A lysine stands on a strand in the middle of our binding site, its positive charge set among aromatic side chains and polar loops. It belongs to the target, a LytR/CpsA/Psr regulator C-terminal domain-containing protein from Micrococcus, of which we may be seeing just one domain. The binder is an antibody Fv, with heavy chain HC and light chain LC, each numbered sequentially. Every structure and every change in binding you'll hear about is computed, with nothing measured at the bench.

Here is the target: MRGTHVTVYNATRSQGLAASYAQRLTSAGYTSVDAKNWSGYGIQSSTVLYNGSANKAAAEAVGKELGFPVMQTPNLQVNGVAVVVTG

And here is the starting antibody: VH: QVQLQQSGPELVRPGVSVKISCKGSGYTFTKYTMHWVKQSHAESLEWIGVIEPAFNMANYNQKFKDKATMTVDISSSTAYLELARLTSEDSAIYYCARETNEYYNFDYWGQGTLVTVSS VL: DIVMTQTPKFLLVSAGDKVTITCKASQSVGKNITWYQQKPGQSPKLLIYYTSKRYAGVPDRFTGSGYGTDFTFTISTVQAEDLAVYFCQQTRQDPYTFGGGTKVEIK

This is the structural model for those sequences.
Amino acid sequence: MRGTHVTVYNATRSQGLAASYAQRLTSAGYTSVDAKNWSGYGIQSSTVLYNGSANKAAAEAVGKELGFPVMQTPNLQVNGVAVVVTG
Amino acid sequence: QVQLQQSGPELVRPGVSVKISCKGSGYTFTKYTMHWVKQSHAESLEWIGVIEPAFNMANYNQKFKDKATMTVDISSSTAYLELARLTSEDSAIYYCARETNEYYNFDYWGQGTLVTVSS
Amino acid sequence: DIVMTQTPKFLLVSAGDKVTITCKASQSVGKNITWYQQKPGQSPKLLIYYTSKRYAGVPDRFTGSGYGTDFTFTISTVQAEDLAVYFCQQTRQDPYTFGGGTKVEIK
Repeated sequence: MRGTHVTVYNATRSQGLAASYAQRLTSAGYTSVDAKNWSGYGIQSSTVLYNGSANKAAAEAVGKELGFPVMQTPNLQVNGVAVVVTG
Repeated sequence: QVQLQQSGPELVRPGVSVKISCKGSGYTFTKYTMHWVKQSHAESLEWIGVIEPAFNMANYNQKFKDKATMTVDISSSTAYLELARLTSEDSAIYYCARETNEYYNFDYWGQGTLVTVSS
Repeated sequence: DIVMTQTPKFLLVSAGDKVTITCKASQSVGKNITWYQQKPGQSPKLLIYYTSKRYAGVPDRFTGSGYGTDFTFTISTVQAEDLAVYFCQQTRQDPYTFGGGTKVEIK
């Protein structure tokens, strides 16, 4: 499960927020973690996103690690887990 | 080496549409965010918008909302900009540009695509 | 939209001169200012980001400073190859906006 690719998206304009969450995941044993800016939907609170049943267990593990709700979306078109952080 | 290769120049009549391509190579396409920028003349750069390839999801400068459509094809690592109902005011060089992680700067740019709308 | 007012519009200088370009934002952009160089016939190239961070491979003569609404870009000793149009860009909020550009020519 910690081998899944996780991308953390910064939904704020505060520099470094996604990188700090990526470091938490790396410290928890996730081996493939990226950080970038969120250019997507307006999101009110931090959320873990996934698509497809094969990614659900990994997304739930990330949600538990970070304390965020998990939502399935058909819009995510790559394997792995997306984390959108608002604070 | 990172490269953004754009499609060639377009000479079109008013009222038609044009679709410009931007192929990314030398990096993982879905790891970075793609932007489009219009240059009407040497001292006029305008941000058209941004597309997130992992979600195929775009946000537009309101000025271009009814003019531009951005899409991606992840399988070919290619971003597209479609410009609708062209007028002479749409004549410009159009660039794709890649955003780096968390600093909002554009570290690689395509070579530009000249669009000329003839009357 | 955040308006970026870039001055001067044009500079004619000698090699070795100091070039100073300013951008003033219509509201605070924090440190979210980027400077690009566009040589004739080329696409823009990144020089300075996050106000003062030099992109990899950019010579030391290019520096940036500022905060909030007032930003400065400097070429300490301009060289012939620095002939270009220079642009600032704010990325604090959508839409991202550019300054009007500064054309630097070397006599």

That lysine is the target's Lys36, and it begins in a salt bridge with HC Glu52. To one side, HC Phe55 of CDR-H2 nestles among the target's Tyr9, Trp38, Leu49 and Leu76. To the other, CDR-H3 reaches Asn37 and the start of a target helix, while the light chain meets Arg13. A script chooses the edits, always applying them to the running best.

We begin with HC T33N/Y104W, which I'd call a predicted winner for binding the target. In CDR-H1, Asn33 keeps the threonine's hydrogen bond to the target's Lys36 and adds one to the backbone of Asn37. In CDR-H3, Trp104 gives up the tyrosine's hydrogen bonds to Thr12 and Asn37 but spreads across Arg13, Gln15 and Asn37. A broader ring and an extra polar group could each help, and we can't divide the credit. Both edits go forward.

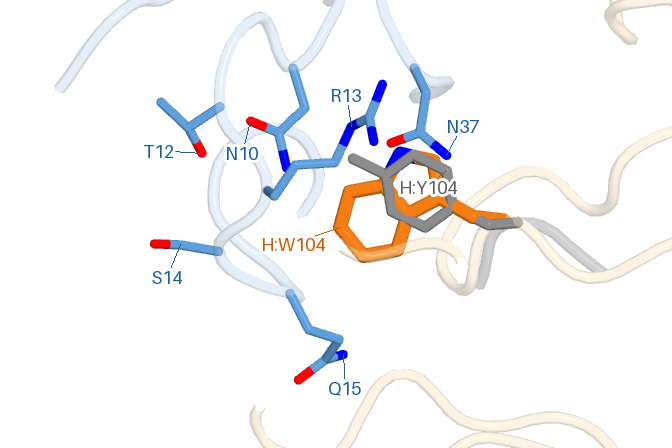
HC Y104W, with the old side chain gray and the new one orange, beside target residues in blue, including Arg13, Gln15 and Asn37. The close-ups each come from a single predicted structure, whose polar contacts are dashed; only those that persist from model to model count as bonds in the text.

Next is HC I51M/E52Q, in CDR-H2. The computed call: far worse. Ile51 only grazed the target's Ser39, and methionine finds no lasting contact. Gln52, lacking the glutamate's charge, leaves Lys36 and Tyr9 for Trp38 and the backbone of Ser39 and Gly40. HC Asn33 loses its bond to Lys36 too. I suspect the broken salt bridge, although the methionine may contribute.

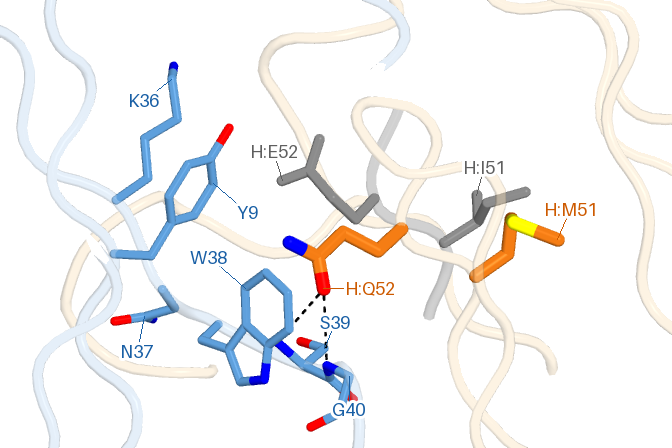
HC I51M/E52Q near the target's Tyr9, Lys36, Trp38, Ser39 and Gly40.

Now the binder is altered by HC A54E/F55Y, and its predicted grip is greatly loosened. Glu54 keeps the alanine's contacts with the target's Gln77 and Val78 and adds hydrogen bonds to Thr7 and Tyr9. Tyr55, though, loses the phenylalanine's contact with Tyr9 and Ala82 and picks up Thr73. Perhaps a hydroxyl sits poorly in this largely nonpolar pocket, or perhaps the new charge next door is costly. Either way, the added hydrogen bonds don't rescue it.

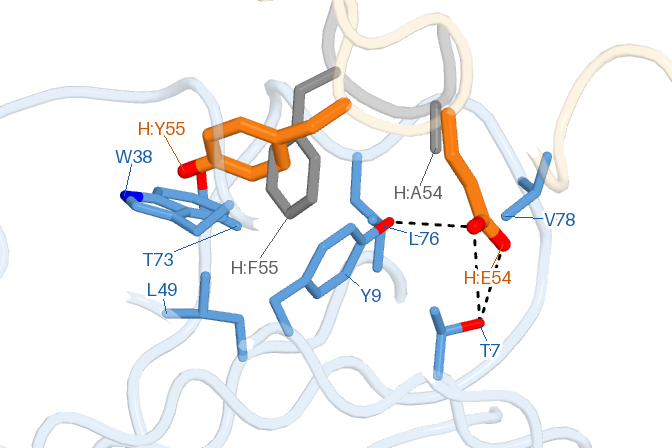
HC A54E/F55Y among the target's Thr7, Tyr9, Trp38, Leu49, Thr73, Leu76 and Val78.

Within CDR-H3, the HC E99D change sharply decreases predicted affinity. Glu99 hydrogen-bonds to the target's Asn37, and aspartate offers the same charge on a shorter arm. It may simply fall short, but this complex can't be modelled with confidence, so I have no reliable new contacts to show you.

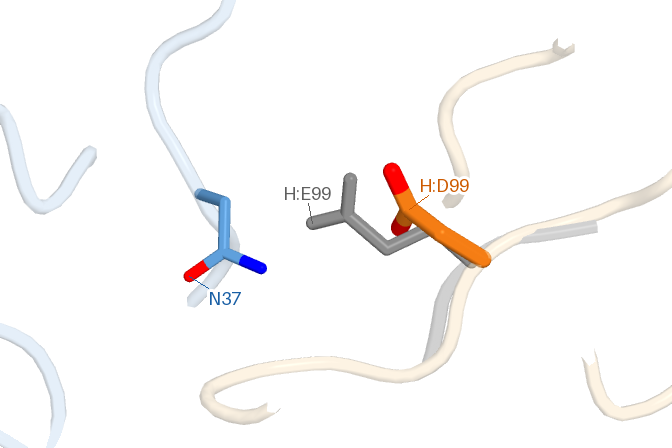
HC E99D and the target's Asn37.

The variant combining HC Y103I with LC R92V is a worse predicted binder than the running best. Tyr103, in CDR-H3, lies against the target's Gln15 and hydrogen-bonds to it, whereas isoleucine just brushes Gln15 and Asn37. In CDR-L3, Val92 preserves the backbone bond to Arg13, which needs no particular side chain, though neighboring LC Thr91 loses its own. Weaker contact at Gln15 is a plausible cause, but the edits aren't separated.

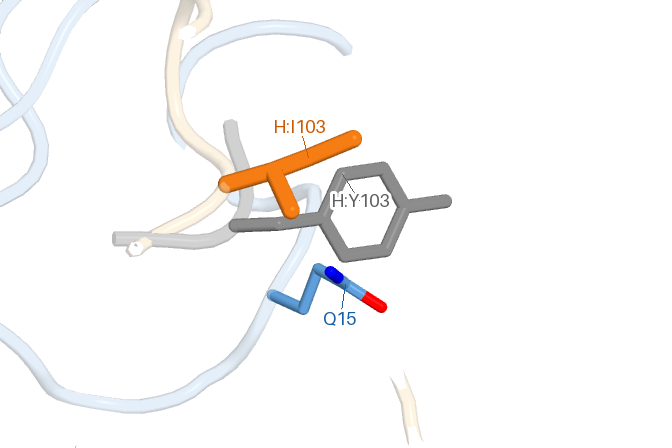
HC Y103I beside the target's Gln15.

Back in CDR-H2 we have HC F55L, and I'd call it a loser for predicted binding. Leucine still touches the target's Tyr9, Trp38 and Leu76, but no longer Leu49, Asn75 or Ala82. Because this edit comes alone, we can infer that being hydrophobic isn't enough here. The pocket seems to want the length and flat face of a phenyl ring.

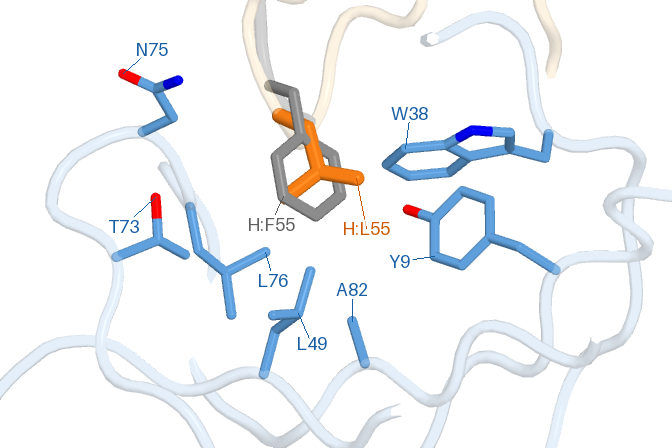
HC F55L in the pocket of the target's Tyr9, Trp38, Leu49, Asn75, Leu76 and Ala82.

For HC N101W, in CDR-H3, the computed call is: worse. The asparagine only skims the target's Ala35, Lys36 and Asn37, and tryptophan, for all its bulk, does the same. The contacts don't explain this result.

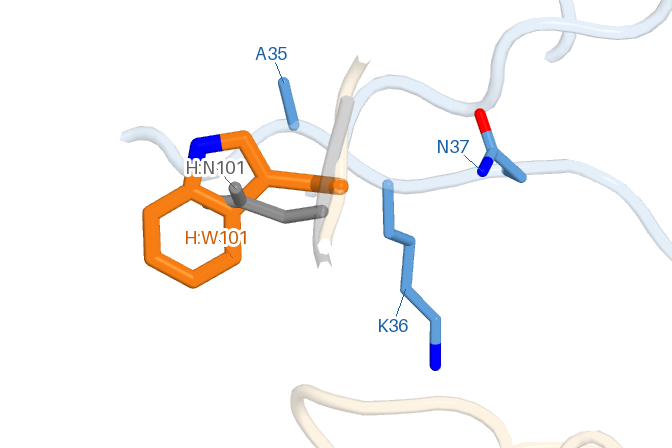
HC N101W alongside the target's Ala35, Lys36 and Asn37.

Over in CDR-L3, the binder is altered by LC D94S, and its modelled grip is loosened. Asp94 forms a salt bridge with the target's Arg13, while the short, neutral serine makes no sustained contact. LC Tyr96 gains a hydrogen bond to that arginine, and LC Arg92 loses one. I infer that rearranging neutral bonds can't replace the charge pair.

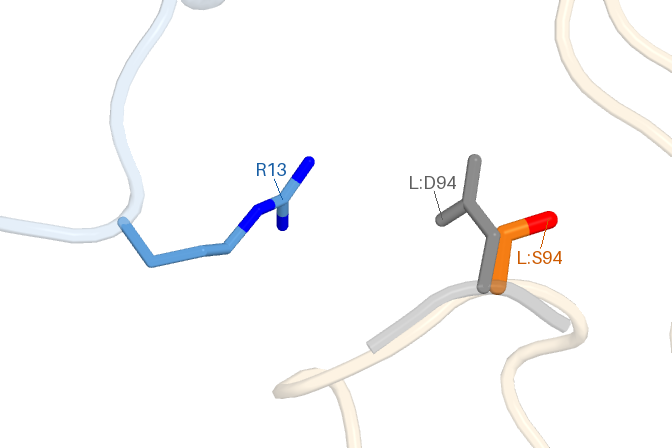
LC D94S and the target's Arg13.

The HC K31D/N101S change greatly decreases the binder's expected affinity. Ser101 stays as peripheral as the asparagine was. In CDR-H1, reversing the charge at position 31 trades a salt bridge with the target's Asp34 for one with Lys36. That sounds like a fair swap, but HC Glu52 and Asn33 both lose their hold on Lys36. The new acid may be drawing the lysine away from its partners, though I can't rule out the serine.

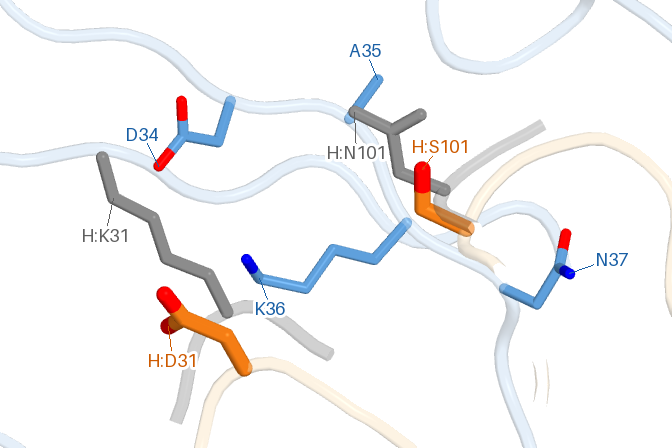
HC K31D/N101S near the target's Asp34, Ala35, Lys36 and Asn37.

Regarding the target, the LC N32L variant is predicted to be a better binder than the running best. This CDR-L1 position makes only glancing contact with the target's Arg13, before and after. Elsewhere, LC Tyr96 settles against Arg13, HC Met57 against Gly40 and HC Asn101 against Ala35, while LC Arg92 loses its backbone bond to Arg13. Leucine may suit the arginine's hydrocarbon stem, but its own contacts don't account for the gain. We carry it forward.

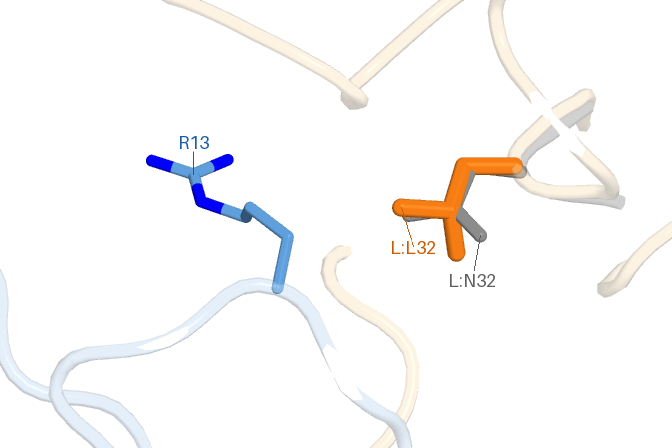
LC N32L beside the target's Arg13.

Then comes HC Y32D/E52D, which I'd call a winner for predicted binding. Position 32, in CDR-H1, stays at the fringe of the target's Lys36. Asp52 gives up the glutamate's contact with Tyr9 but keeps the salt bridge to Lys36. Around them, HC Pro53, Asn101 and Glu102 gain hydrogen bonds to Gln77, Asn37 and Asn10, respectively, while HC Thr30 and Tyr103 lose theirs to Lys36 and Gln15. The shorter acid may let the loops settle differently, or more negative charge near the lysine may help. The pair joins the running best.

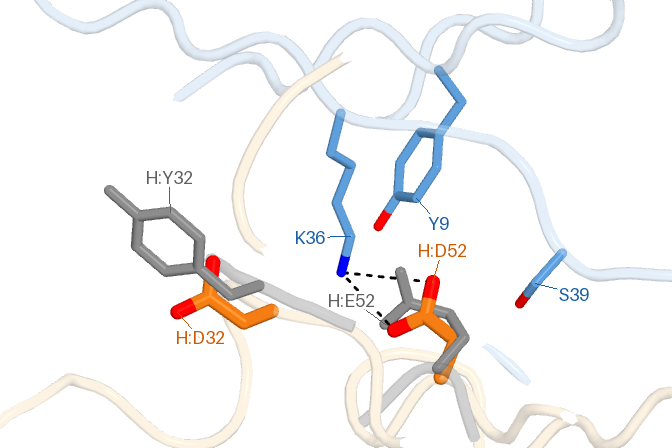
HC Y32D/E52D near the target's Tyr9, Lys36 and Ser39.

On to HC T30V/E102D. The computed call: worse. In CDR-H1, Val30 keeps the threonine's contact with the target's Val78 and adds a backbone bond to Lys36. In CDR-H3, Glu102 bonds to the backbone of Leu17, Ala18 and Ala19, at the start of a helix, where exposed amide groups welcome a negative charge. Aspartate shifts those bonds toward Gly16 and loses Ala19 and Lys36. Reach may matter, although the valine could share the blame.

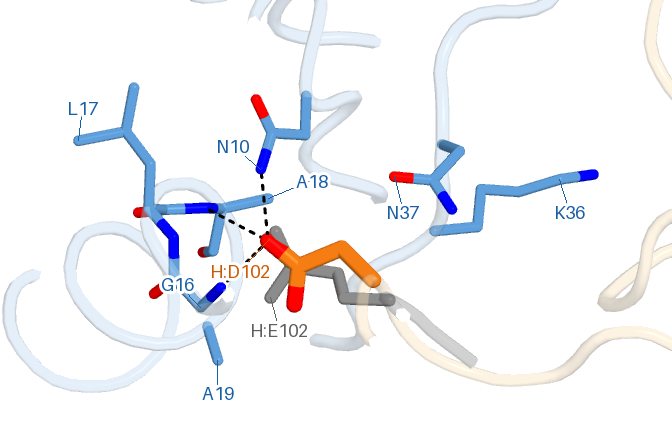
HC E102D by the target's Asn10, Gly16, Leu17, Ala18, Ala19 and Lys36.

When the binder is altered by HC W104D, its predicted grip is loosened a great deal. The tryptophan's broad contact with the target's Arg13, Gln15 and Asn37 shrinks to a hydrogen bond with Asn37. You might expect an acid to pair with Arg13, but no salt bridge appears. This spot seems to reward a large ring covering the surface.

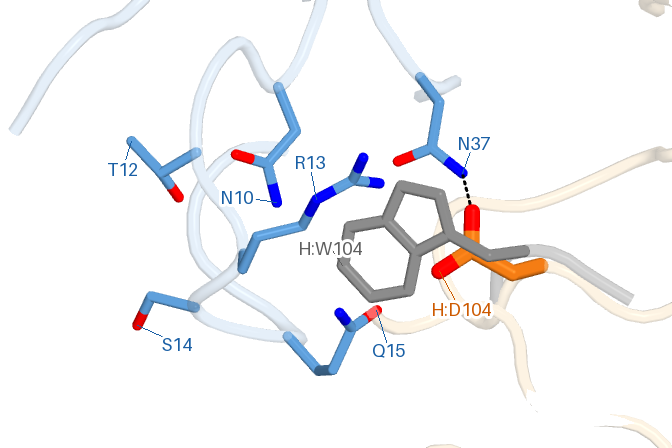
HC W104D with the target's Arg13, Gln15 and Asn37.

Within CDR-H2, the HC N56Y change leaves predicted affinity about the same. Tyrosine rests against the target's Gln77 just as asparagine does, while HC Pro53 loses its bond to Gln77 and HC Met57 slips off Tyr41. The ring finds no new partner, so the position looks tolerant. We keep the asparagine.

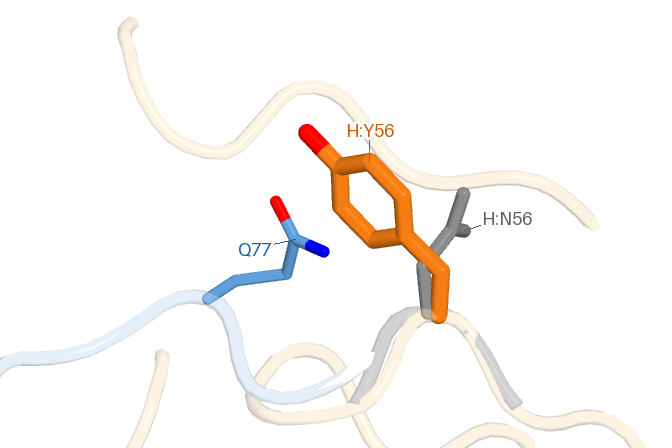
HC N56Y next to the target's Gln77.

The HC D52P/E102L variant is modelled as a far worse binder than the running best. Pro52 lies against the target's Ser39 and Gly40, with no charge to offer Lys36. Leu102 can't accept hydrogen bonds, and leaves Asn10 and the helix for Ala35 and Lys36. HC Asp32 takes up a salt bridge with Lys36, evidently without making up the difference. Either lost acid could be responsible, and proline may also strain its loop.

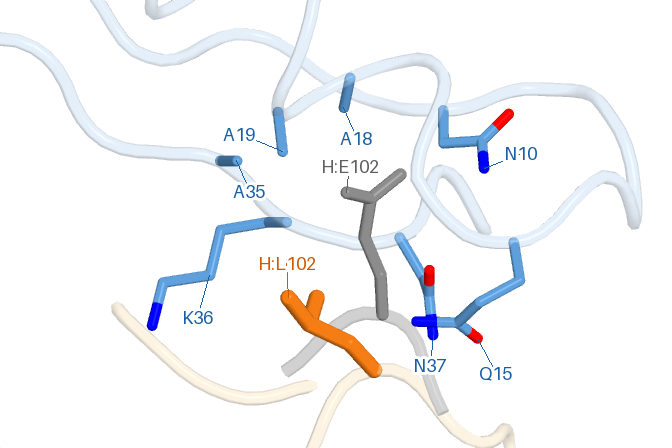
HC E102L near the target's Asn10, Ala18, Ala19, Ala35 and Lys36.

So the best design overall carries HC Y32D/T33N/E52D/Y104W and LC N32L. It is predicted to bind far better than the starting antibody, and its interface is modelled with confidence.

Here is its sequence: VH: QVQLQQSGPELVRPGVSVKISCKGSGYTFTKDNMHWVKQSHAESLEWIGVIDPAFNMANYNQKFKDKATMTVDISSSTAYLELARLTSEDSAIYYCARETNEYWNFDYWGQGTLVTVSS VL: DIVMTQTPKFLLVSAGDKVTITCKASQSVGKLITWYQQKPGQSPKLLIYYTSKRYAGVPDRFTGSGYGTDFTFTISTVQAEDLAVYFCQQTRQDPYTFGGGTKVEIK

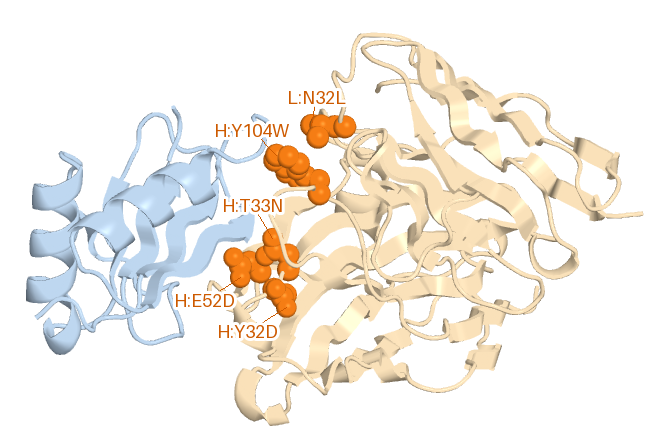
The whole final complex, with the target pale blue, the binder pale orange and the side chains that differ from the start as orange spheres.

What, then, does this target want? The predictions favor an acid at HC 52 facing Lys36, supported by HC Asn33, and an aspartate at LC 94 facing Arg13. They favor the full reach of glutamate at HC 99, for Asn37, and probably at HC 102, for the start of the helix. They also favor well-fitted rings: phenylalanine at HC 55 in the pocket by Tyr9 and Trp38, and tryptophan at HC 104 across Arg13, Gln15 and Asn37. At the edge, LC 32 does better with leucine than asparagine, and HC 56 accepts asparagine or tyrosine.

The predictions argue against shrinking those rings, neutralizing those acids or putting tryptophan at HC 101. More tentatively, since these edits came in pairs, they favor keeping HC Lys31 opposite Asp34 and HC Tyr103 against Gln15, and avoiding new polar groups at HC 54 and 55. And whenever an edit makes a new hydrogen bond or salt bridge with this target, look at what its neighbors give up.